A tyrosine near the amino terminus of the target sits where the two chains of an antibody meet, touched by both. The target is a ParB/Sulfiredoxin domain-containing protein from Mycoplasmatota, possibly a single domain of it, and the binder is an antibody Fv.

Target: MKYKRYQININNIIPQQHYLSRDKYKSVEKSKLDLSDYGDIFVIEYKDKVFSVDGHHRLFYLYKNGVTQVNVVCELSDNEHKLYQILADESLELGLKSISDLENKFIDDYEEYKRLWIDKCQKILKEECN

Starting design: VH: EVKLEESGGGLVQPGGSMKLSCAASGFTDGIKAYDWVRQSPEKGLEWVAEISQPQIILAIHYAESVKGRFTVSRDDSKSSVYLQMNSLRAEDTGIYYCSGNVFKYWGQGTLVTVSA VL: QVVLTQSPGIMSASPGEKVTITCSASSSDDEIYWFQQKPGTSPKLWIYSTTKRASGVPARFRGSGSGTSYSLTISRMEAEDAATYYCQQEGENSITFGGGTKLEIK

In silico complex, binder last:
């Protein structure tokens, strides 16, 4: 496993995730996330762009708190996974540019969030990534 | 603030088994990669295993010295990672650290002694 | 498998001295990481990506190198810098630490 760590402007990270959970975001808010120590955001580098693959609720919290430079972690082989390629290509097709584009994509009911996002990803993984 | 706490270490005979646990607190949905690292006076720091799940793709890697004997697992609903150690050898003796997000966070360690 | 050889194994320095710790890799040519460990504590990420200081690391620490040869330099030794320093390199299927350099204050 080879990892790359760097800082990047938050507006240059394209969310691979297309929805946010209100419940998960409330948990991030309750944790009073440290703006200088938040576990970094996991990303891939794909088609000369940077896509977040994990940490979307923390990333949105950072955005809402005025953070402009984000610490990211990229596992260099992750961009070879078909699931991540498919989701990143869908983000481009939807015109997503940054985490701020998910401001109106919160889902209040966790079971609906699971169905719309988690189950979707699992279906893609099962059907496309054998 | 993220905190990692290992438990489950102790004394075990060669050939025995032991399970270590590591509980994360703070922002628990923020730990996507866990590593186990052990330390002994003879070998210093030695990487043991990594379990990573940045979204739903699970990736597991083991040091060659532990392959087939150790199993790493995680339970994200408990913000925890585990190391099942089987067929333990004297050279497995050491302090076992849990590390989060590719060595950014470290626990205090738990001592494992494998002694005949 | 990559082998990381640190030199020296143990050294001492007086306050204000320049300290250089080396790490040689058995194969080329990637990023290297440095960790600081004080007695009775866990390691701390100190330098990442060969040259970049982790949060809270004093500016007197500098990482450098490429290929198979890397260094950690302290421009002016301070008593709080006494610790063991480990280099670390990542491979495709494994992670390797150096043997460590114990740095003592005179």
């Amino acid at each position: 496993m080879k990892y790359k760590r760097y800082q990047i402007n938050i507006n240059n990270i394209i969310p691979q995730q297309h929805y946010l959970s209100r419940d998960k975001y409330k948990s991030v808010e309750k944790s009073k996330l440290d703006l200088s120590d938040y576990g970094d955001i996991f990303v891939i580098e794909y088609k000369d762009k940077v896509f977040s693959v994990d940490g979307h609720h923390r990333l949105f919290y950072l955005y809402k708190n005025g953070v402009t430079q984000v610490n990211v972690v990229c596992e260099l082989s992750d961009n070879e996974h078909k699931l991540y390629q498919i989701l990143a290509d869908e983000s481009l097709e939807l015109g997503l540019k940054s985490i701020s584009d998910l401001e109106n994509k919160f889902i209040d009911d966790y079971e609906e969030y699971k169905r719309l996002w988690i189950d979707k990803c699992q279906k893609i993984l099962k059907e496309e990534c054998n | 603030e993220v905190k990692l706490e290992e438990s489950g270490g102790g004394l075990v005979q060669p050939g025995g088994s032991m399970k270590l646990s590591c509980a994360a607190s703070g922002f628990t949905d923020g730990i996507k990669a866990y590593d186990w690292v052990r330390q002994s006076p003879e070998k210093g720091l030695e990487w043991v295993a990594e379990i990573s799940q940045p979204q739903i793709i699970l990736a597991i890697h083991y040091a060659e010295s532990v392959k087939g004997r150790f199993t790493v697992s995680r339970d994200d609903s408990k913000s925890s990672v585990y190391l099942q150690m089987n067929s333990l050898r004297a050279e497995d003796t050491g302090i076992y650290y849990c590390s989060g997000n590719v060595f950014k966070y470290w626990g205090q360690g738990t001592l494992v002694t494998v002694s005949a | 498998q990559v082998v990381l050889t640190q030199s020296p194994g143990i050294m001492s320095a007086s306050p204000g001295e320049k300290v250089t710790i080396t790490c040689s890799a058995s194969s080329s040519d990637d990023e290297i990481y440095w960790f600081q460990q004080k007695p009775g504590t866990s390691p701390k990420l100190w330098i990442y990506s060969t040259t970049k200081r982790a949060s809270g690391v004093p500016a007197r620490f500098r990482g450098s190198g490429s290929g198979t040869s890397y260094s950690l330099t302290i421009s002016r030794m301070e008593a709080e810098d006494a610790a063991t320093y480990y280099c670390q390199q990542e491979g495709e299927n494994s992670i390797t630490f150096g043997g460590g350099t114990k740095l003592e204050i005179k």

All structures and outcomes here are computed, not measured: the effect of each mutation is inferred from how a structure prediction model rates the interface. Numbering is sequential along each chain. Each trial modifies the parent, the best design so far.

## Trial 1

Heavy-chain G30H/S52P/Y105D alters a glycine with no steady contact, a serine grazing target Y3, and a CDR-H3 tyrosine that packs and hydrogen-bonds against target D37 and G39. The variant scores far below the parent and has no reliable binding mode. An aspartate beside target D37 could be repelled, though the proline might also distort CDR-H2.

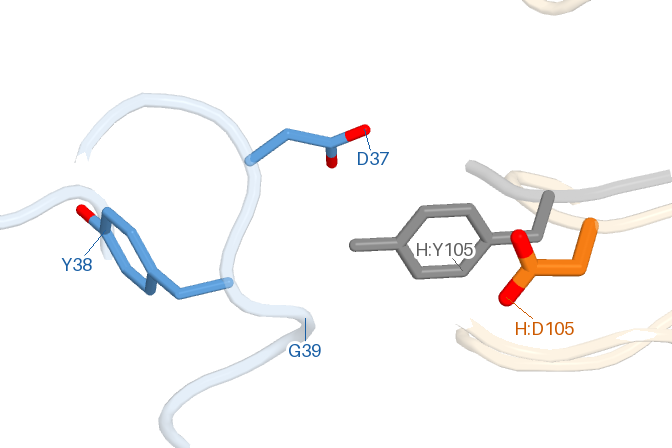
Heavy-chain Y105D near target D37, Y38 and G39, with the old side chain gray, the new one orange and target residues blue. These views use one predicted model apiece and draw its polar contacts as dashes; the text goes by what most predictions agree on, which may be fewer bonds.

## Trial 2

Heavy-chain Y105W enlarges the same tyrosine. It comes with light-chain D30S/G91A, at a non-contacting aspartate and a glycine whose backbone bonds to target M1. This too scores far below the parent, and the model cannot place it confidently. Tryptophan lacks the tyrosine hydroxyl, while alanine may restrict the CDR-L3 backbone.

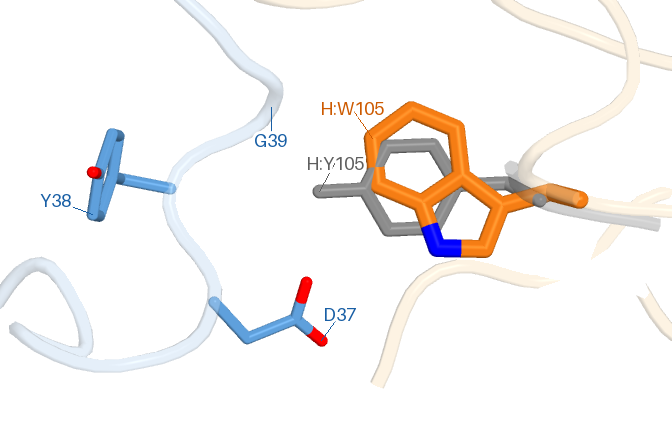
Heavy-chain Y105W near target D37, Y38 and G39.

## Trial 3

Heavy-chain G26L/I56L accompanies light-chain Y48H. The glycine is off the interface, the isoleucine rests on target L83, C121, Q122 and L125, and the tyrosine lies against target R5. The result scores below the parent. The histidine retains R5, but heavy-chain L56 reaches only target I118, and heavy-chain E50 loses target Y3. These losses may explain the decline.

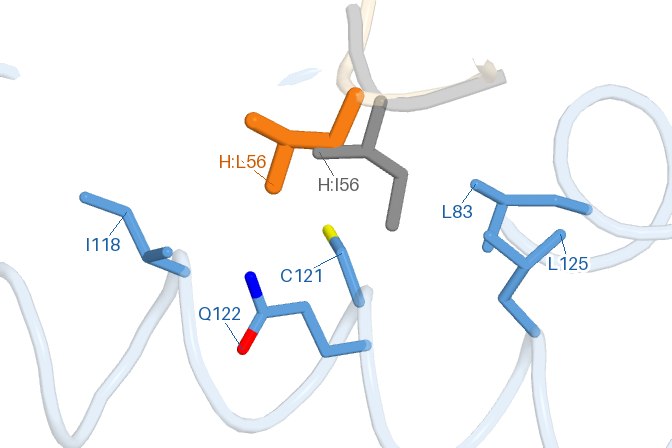
Heavy-chain I56L among target L83, I118, C121, Q122 and L125.

## Trial 4

Heavy-chain I56P/Y105P replaces both the isoleucine on the target's helices and the tyrosine at target D37. The pair scores far below the parent, with no dependable model of the complex. Proline removes a backbone hydrogen-bond donor and constrains the chain, so either loop could be misshapen.

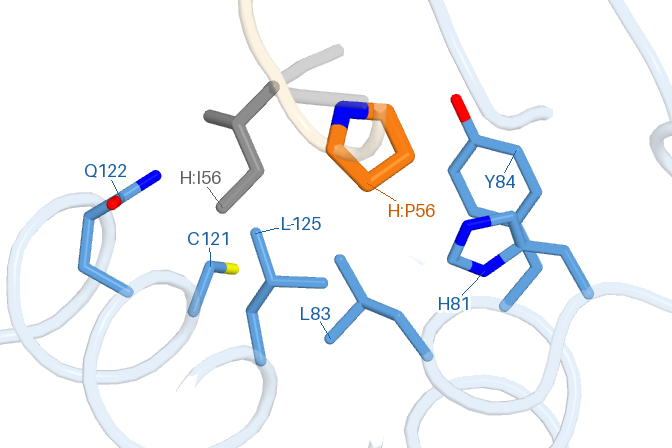
Heavy-chain I56P near target L83, C121, Q122 and L125.

## Trial 5

Heavy-chain F27G/Y105F removes a ring that brushes target L33 and takes the hydroxyl from the tyrosine bonded to target D37 and G39. It scores far below the parent, its placement uncertain. The hydroxyl may matter, but glycine could equally loosen CDR-H1.

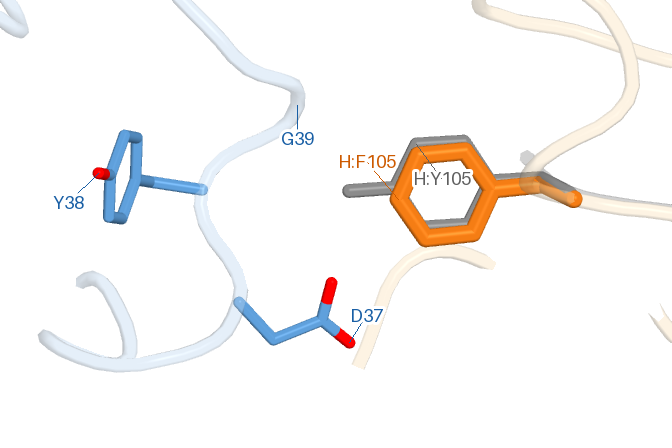
Heavy-chain Y105F, overlaid on the parent's pose, near target D37, Y38 and G39.

## Trial 6

Light-chain Y33A/E92R changes a tyrosine bonded to the backbone of target Y3 and a glutamate that pairs backbone to backbone with target M1. The design scores below the parent. Both bonds disappear, and the arginine merely skims target K2 and L76. A weaker hold on the target's first residues is the likely cost.

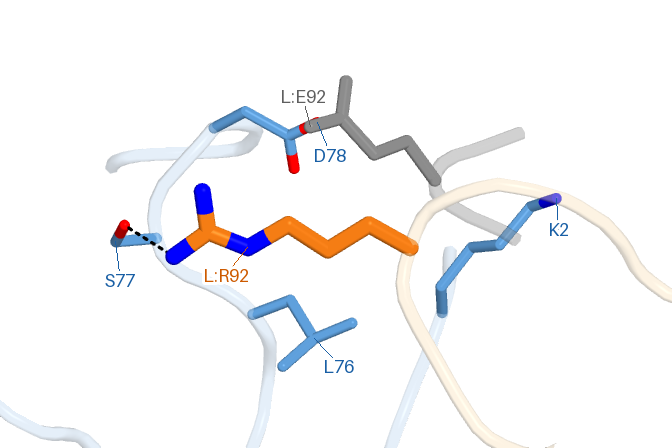
Light-chain E92R near target K2, L76, S77 and D78, with the parent overlaid on the new pose.

## Trial 7

Heavy-chain F27G/I57S joins light-chain N93F. The phenylalanine grazes target L33, the isoleucine packs against target H81, L83 and Y84, and the asparagine brushes target M1. Scoring far below the parent, the variant finds no convincing position. Serine is probably too small and polar for that patch, although heavy-chain F27G is again a suspect.

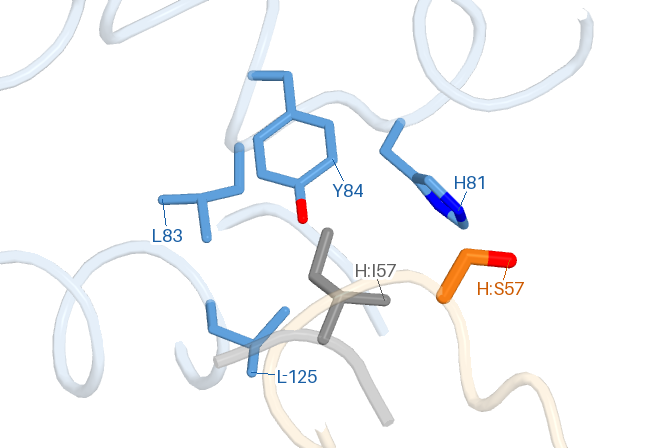
Heavy-chain I57S, overlaid on the parent's pose, near target H81, L83 and Y84.

## Trial 8

Heavy-chain F27E/Q55H/K104S replaces the ring near target L33, a glutamine bonded to the backbone of target V53, and a lysine salt-bridged to target D40. The trio scores far below the parent and yields no trustworthy pose. Losing a positive charge and adding a negative one plausibly suits this acidic stretch of the target poorly.

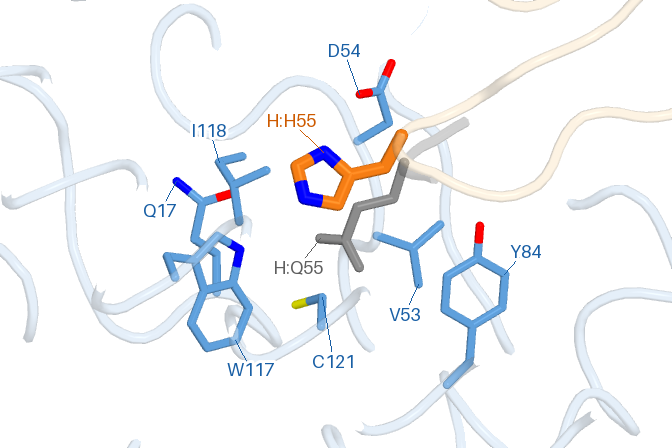
Heavy-chain Q55H near target V53, D54 and Y84.

## Trial 9

Heavy-chain G26P/V102T comes with light-chain G91N. The first glycine makes no contact, the valine packs on target Y3 and bonds through its backbone to target R5, and the light-chain glycine bonds to target M1. The combination scores far below the parent, with its docking unresolved. Threonine puts a hydroxyl into a nonpolar contact, and either glycine replacement could strain a loop.

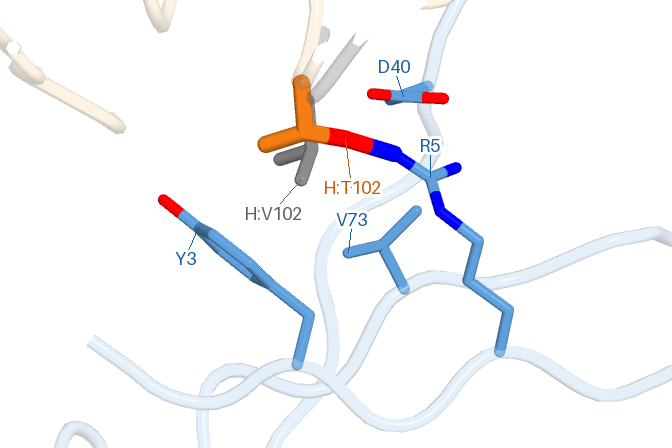
Heavy-chain V102T near target Y3, R5 and V73.

## Trial 10

Heavy-chain I56F changes the isoleucine on target L83, C121, Q122 and L125, and light-chain N93D changes the asparagine at the edge of target M1. The pair scores above the parent and replaces it. The ring trades target L125 for I118 and keeps the other three contacts, while the aspartate stays peripheral. A better fit against the helices is plausible, though neither mutation is tested alone.

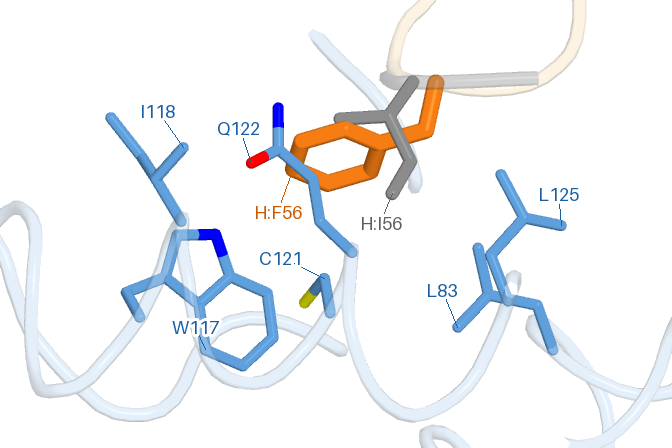
Heavy-chain I56F among target L83, I118, C121, Q122 and L125.

## Trial 11

Heavy-chain F56Y/N101H is combined with light-chain S94N. Besides the new ring on the helices, this alters an asparagine that bonds to target R5 and G39 and packs on F42, and a serine grazing target M1. It scores below the parent. The tyrosine keeps only target I118 and C121, and the histidine only touches target G39. The lost CDR-H3 hydrogen bonds may well be responsible.

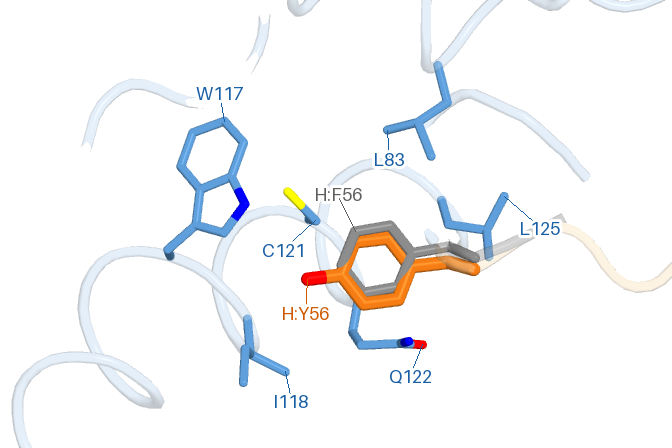
Heavy-chain F56Y among target L83, I118, C121 and Q122.

## Trial 12

Heavy-chain G30F arrives with light-chain K52S/E90M. Of the old residues, only the glutamate has steady contact, packing on target Y3 and bonding to its backbone. The variant scores above the parent, and all three mutations carry forward. Heavy-chain F30 covers target L33, Y38, G39 and R58, and heavy-chain F27 now meets target V28 and S31. The methionine keeps the Y3 packing without the bond. Broader CDR-H1 burial may supply the gain.

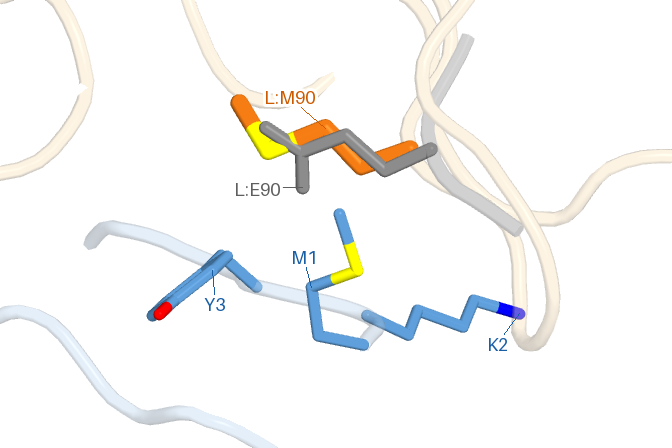
Light-chain E90M beside target M1, K2 and Y3.

## Trial 13

Heavy-chain F27W/I57Y and light-chain D93W enlarge three residues that respectively meet target V28, S31 and L33; target H81, L83 and Y84; and, faintly, target M1. The design scores far below the parent. The tyrosine adds target L125, but heavy-chain W27 leaves its patch, and packing on target F42 and D54 thins. The extra bulk seems to shift the heavy chain.

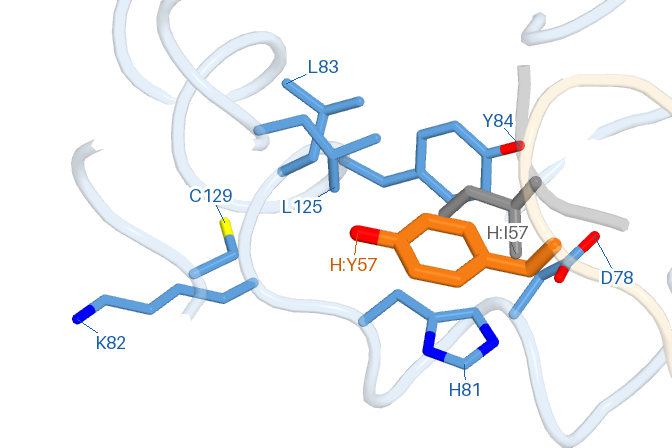
Heavy-chain I57Y near target H81, L83, Y84 and L125.

## Trial 14

Heavy-chain P54I/Q55G accompanies light-chain E92Y. The proline lies on target F42 and D54, the glutamine bonds to target V53, and the glutamate shares a backbone bond with target M1. This set scores above the parent and succeeds it.

The isoleucine packs between target Y3 and F42 and bonds through its backbone to target Y84, while the glycine backbone bonds to target D54. The tyrosine retains the M1 bond and spreads over target K2, L76, S77 and D78. Light-chain D29 also gains a salt bridge to target K2. Both chains may contribute to the improvement.

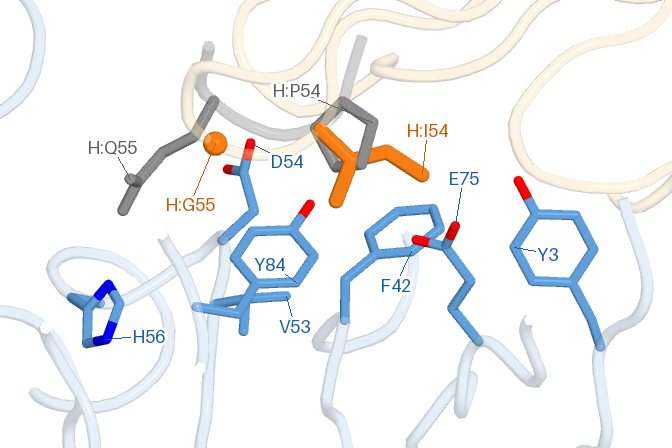
Heavy-chain P54I/Q55G near target Y3, F42, V53, D54 and Y84.

## Trial 15

Heavy-chain F27A/I57R and light-chain M90E replace the ring on target V28, S31 and L33, the isoleucine on target H81, L83 and Y84, and the methionine at target K2 and Y3. Together they score below the parent. The arginine forms a salt bridge with target E75 but leaves L83, the alanine loses contact, and heavy-chain Y105 drops its bond to target D37. The new ion pair apparently cannot offset those losses.

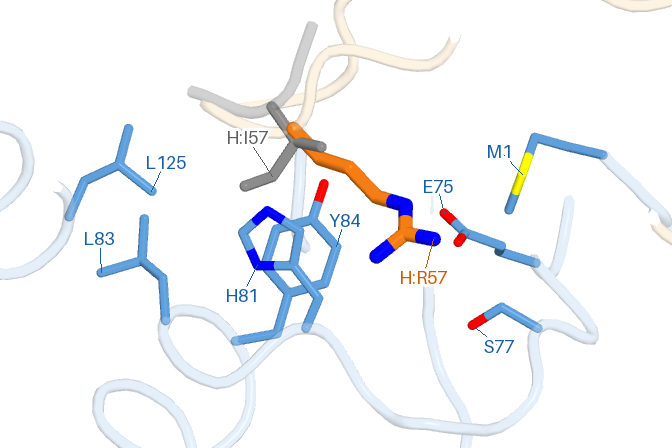
Heavy-chain I57R near target M1, E75, H81, L83 and Y84.

## Trial 16

Heavy-chain E50Q/G55D is paired with light-chain G91E. The glutamate touches target M1 and bonds to Y3, the heavy-chain glycine bonds to target D54, and the light-chain glycine now just skims target M1 and K2. The variant scores below the parent. The bond to Y3 is lost, and light-chain E91 takes over the K2 salt bridge from light-chain D29. The new aspartate keeps its backbone bond but may be repelled by target D54.

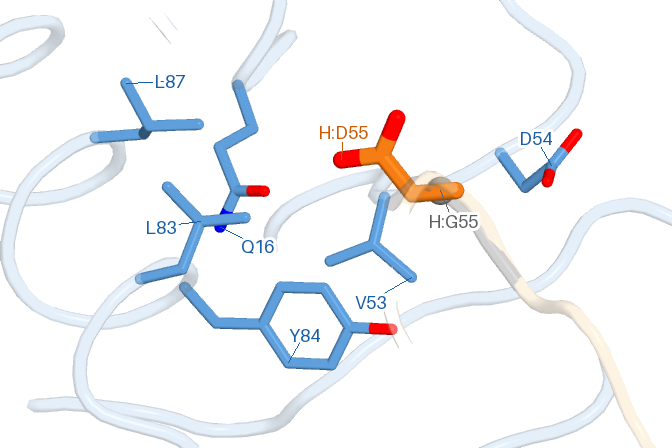
Heavy-chain G55D near target V53, D54 and Y84.

## Trial 17

Heavy-chain F30I/F56G shrinks the ring on target L33, Y38, G39 and R58 and removes the one on target L83, I118, C121 and Q122. It scores about level with the parent, which is retained. The isoleucine keeps target Y38 and R58, the glycine only grazes target L125, and light-chain Y33 gains contact with target R5. The contacts do not readily explain this tolerance, but neither ring appears essential here.

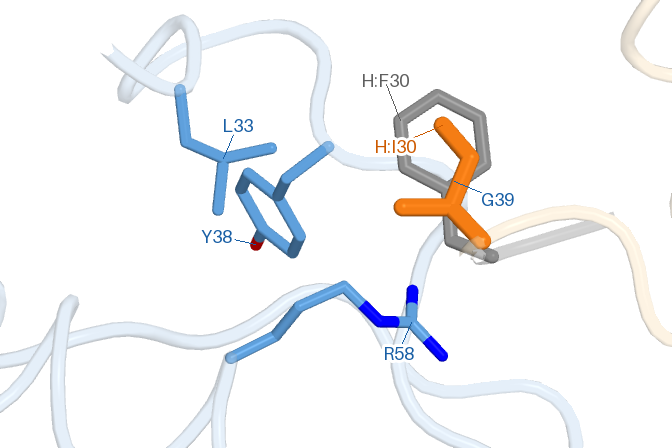
Heavy-chain F30I near target L33, Y38, G39 and R58.

## What the target asks of a binder

The best design comes from trial 14 and carries heavy-chain G30F/P54I/Q55G/I56F and light-chain K52S/E90M/E92Y/N93D. It scores far above the starting design, with a confidently predicted interface.

Final design: VH: EVKLEESGGGLVQPGGSMKLSCAASGFTDFIKAYDWVRQSPEKGLEWVAEISQIGFILAIHYAESVKGRFTVSRDDSKSSVYLQMNSLRAEDTGIYYCSGNVFKYWGQGTLVTVSA VL: QVVLTQSPGIMSASPGEKVTITCSASSSDDEIYWFQQKPGTSPKLWIYSTTSRASGVPARFRGSGSGTSYSLTISRMEAEDAATYYCQQMGYDSITFGGGTKLEIK

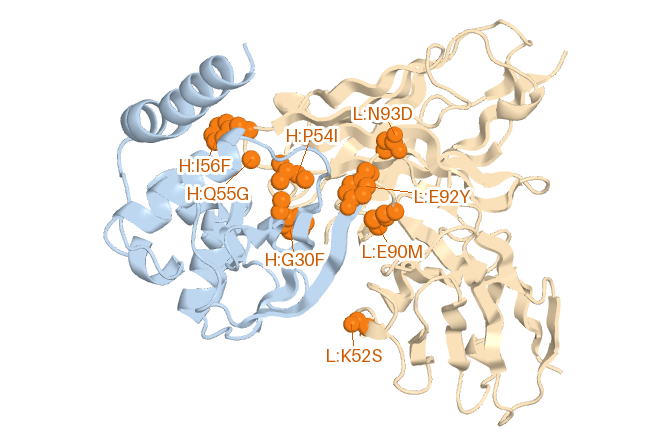
The final complex, with the target pale blue, the binder pale orange and side chains that differ from the start as orange spheres.

Because mutations come in groups, each preference is provisional. Along the target's first five residues, the predictions favor hydrogen bonds from heavy-chain E50, N101 and V102 and light-chain Y33, with nonpolar side chains around target Y3 and an aromatic at light-chain 92. The target's acidic residues suit heavy-chain K32 opposite D54, K104 opposite D40, and Y105 opposite D37.

Around these polar anchors, the predictions favor hydrophobic packing by heavy-chain F27, I54 and I57, with glycine at heavy-chain 55. Phenylalanine serves at heavy-chain 30 and 56, though isoleucine and glycine there are tolerated together.

Every variant replacing heavy-chain F27, I57 or Y105, or light-chain G91, scores below its parent, so these are best left alone. The predictions also caution against new prolines in the loops, added negative charge beside the target's aspartates, and salt bridges gained at the expense of existing packing and hydrogen bonds.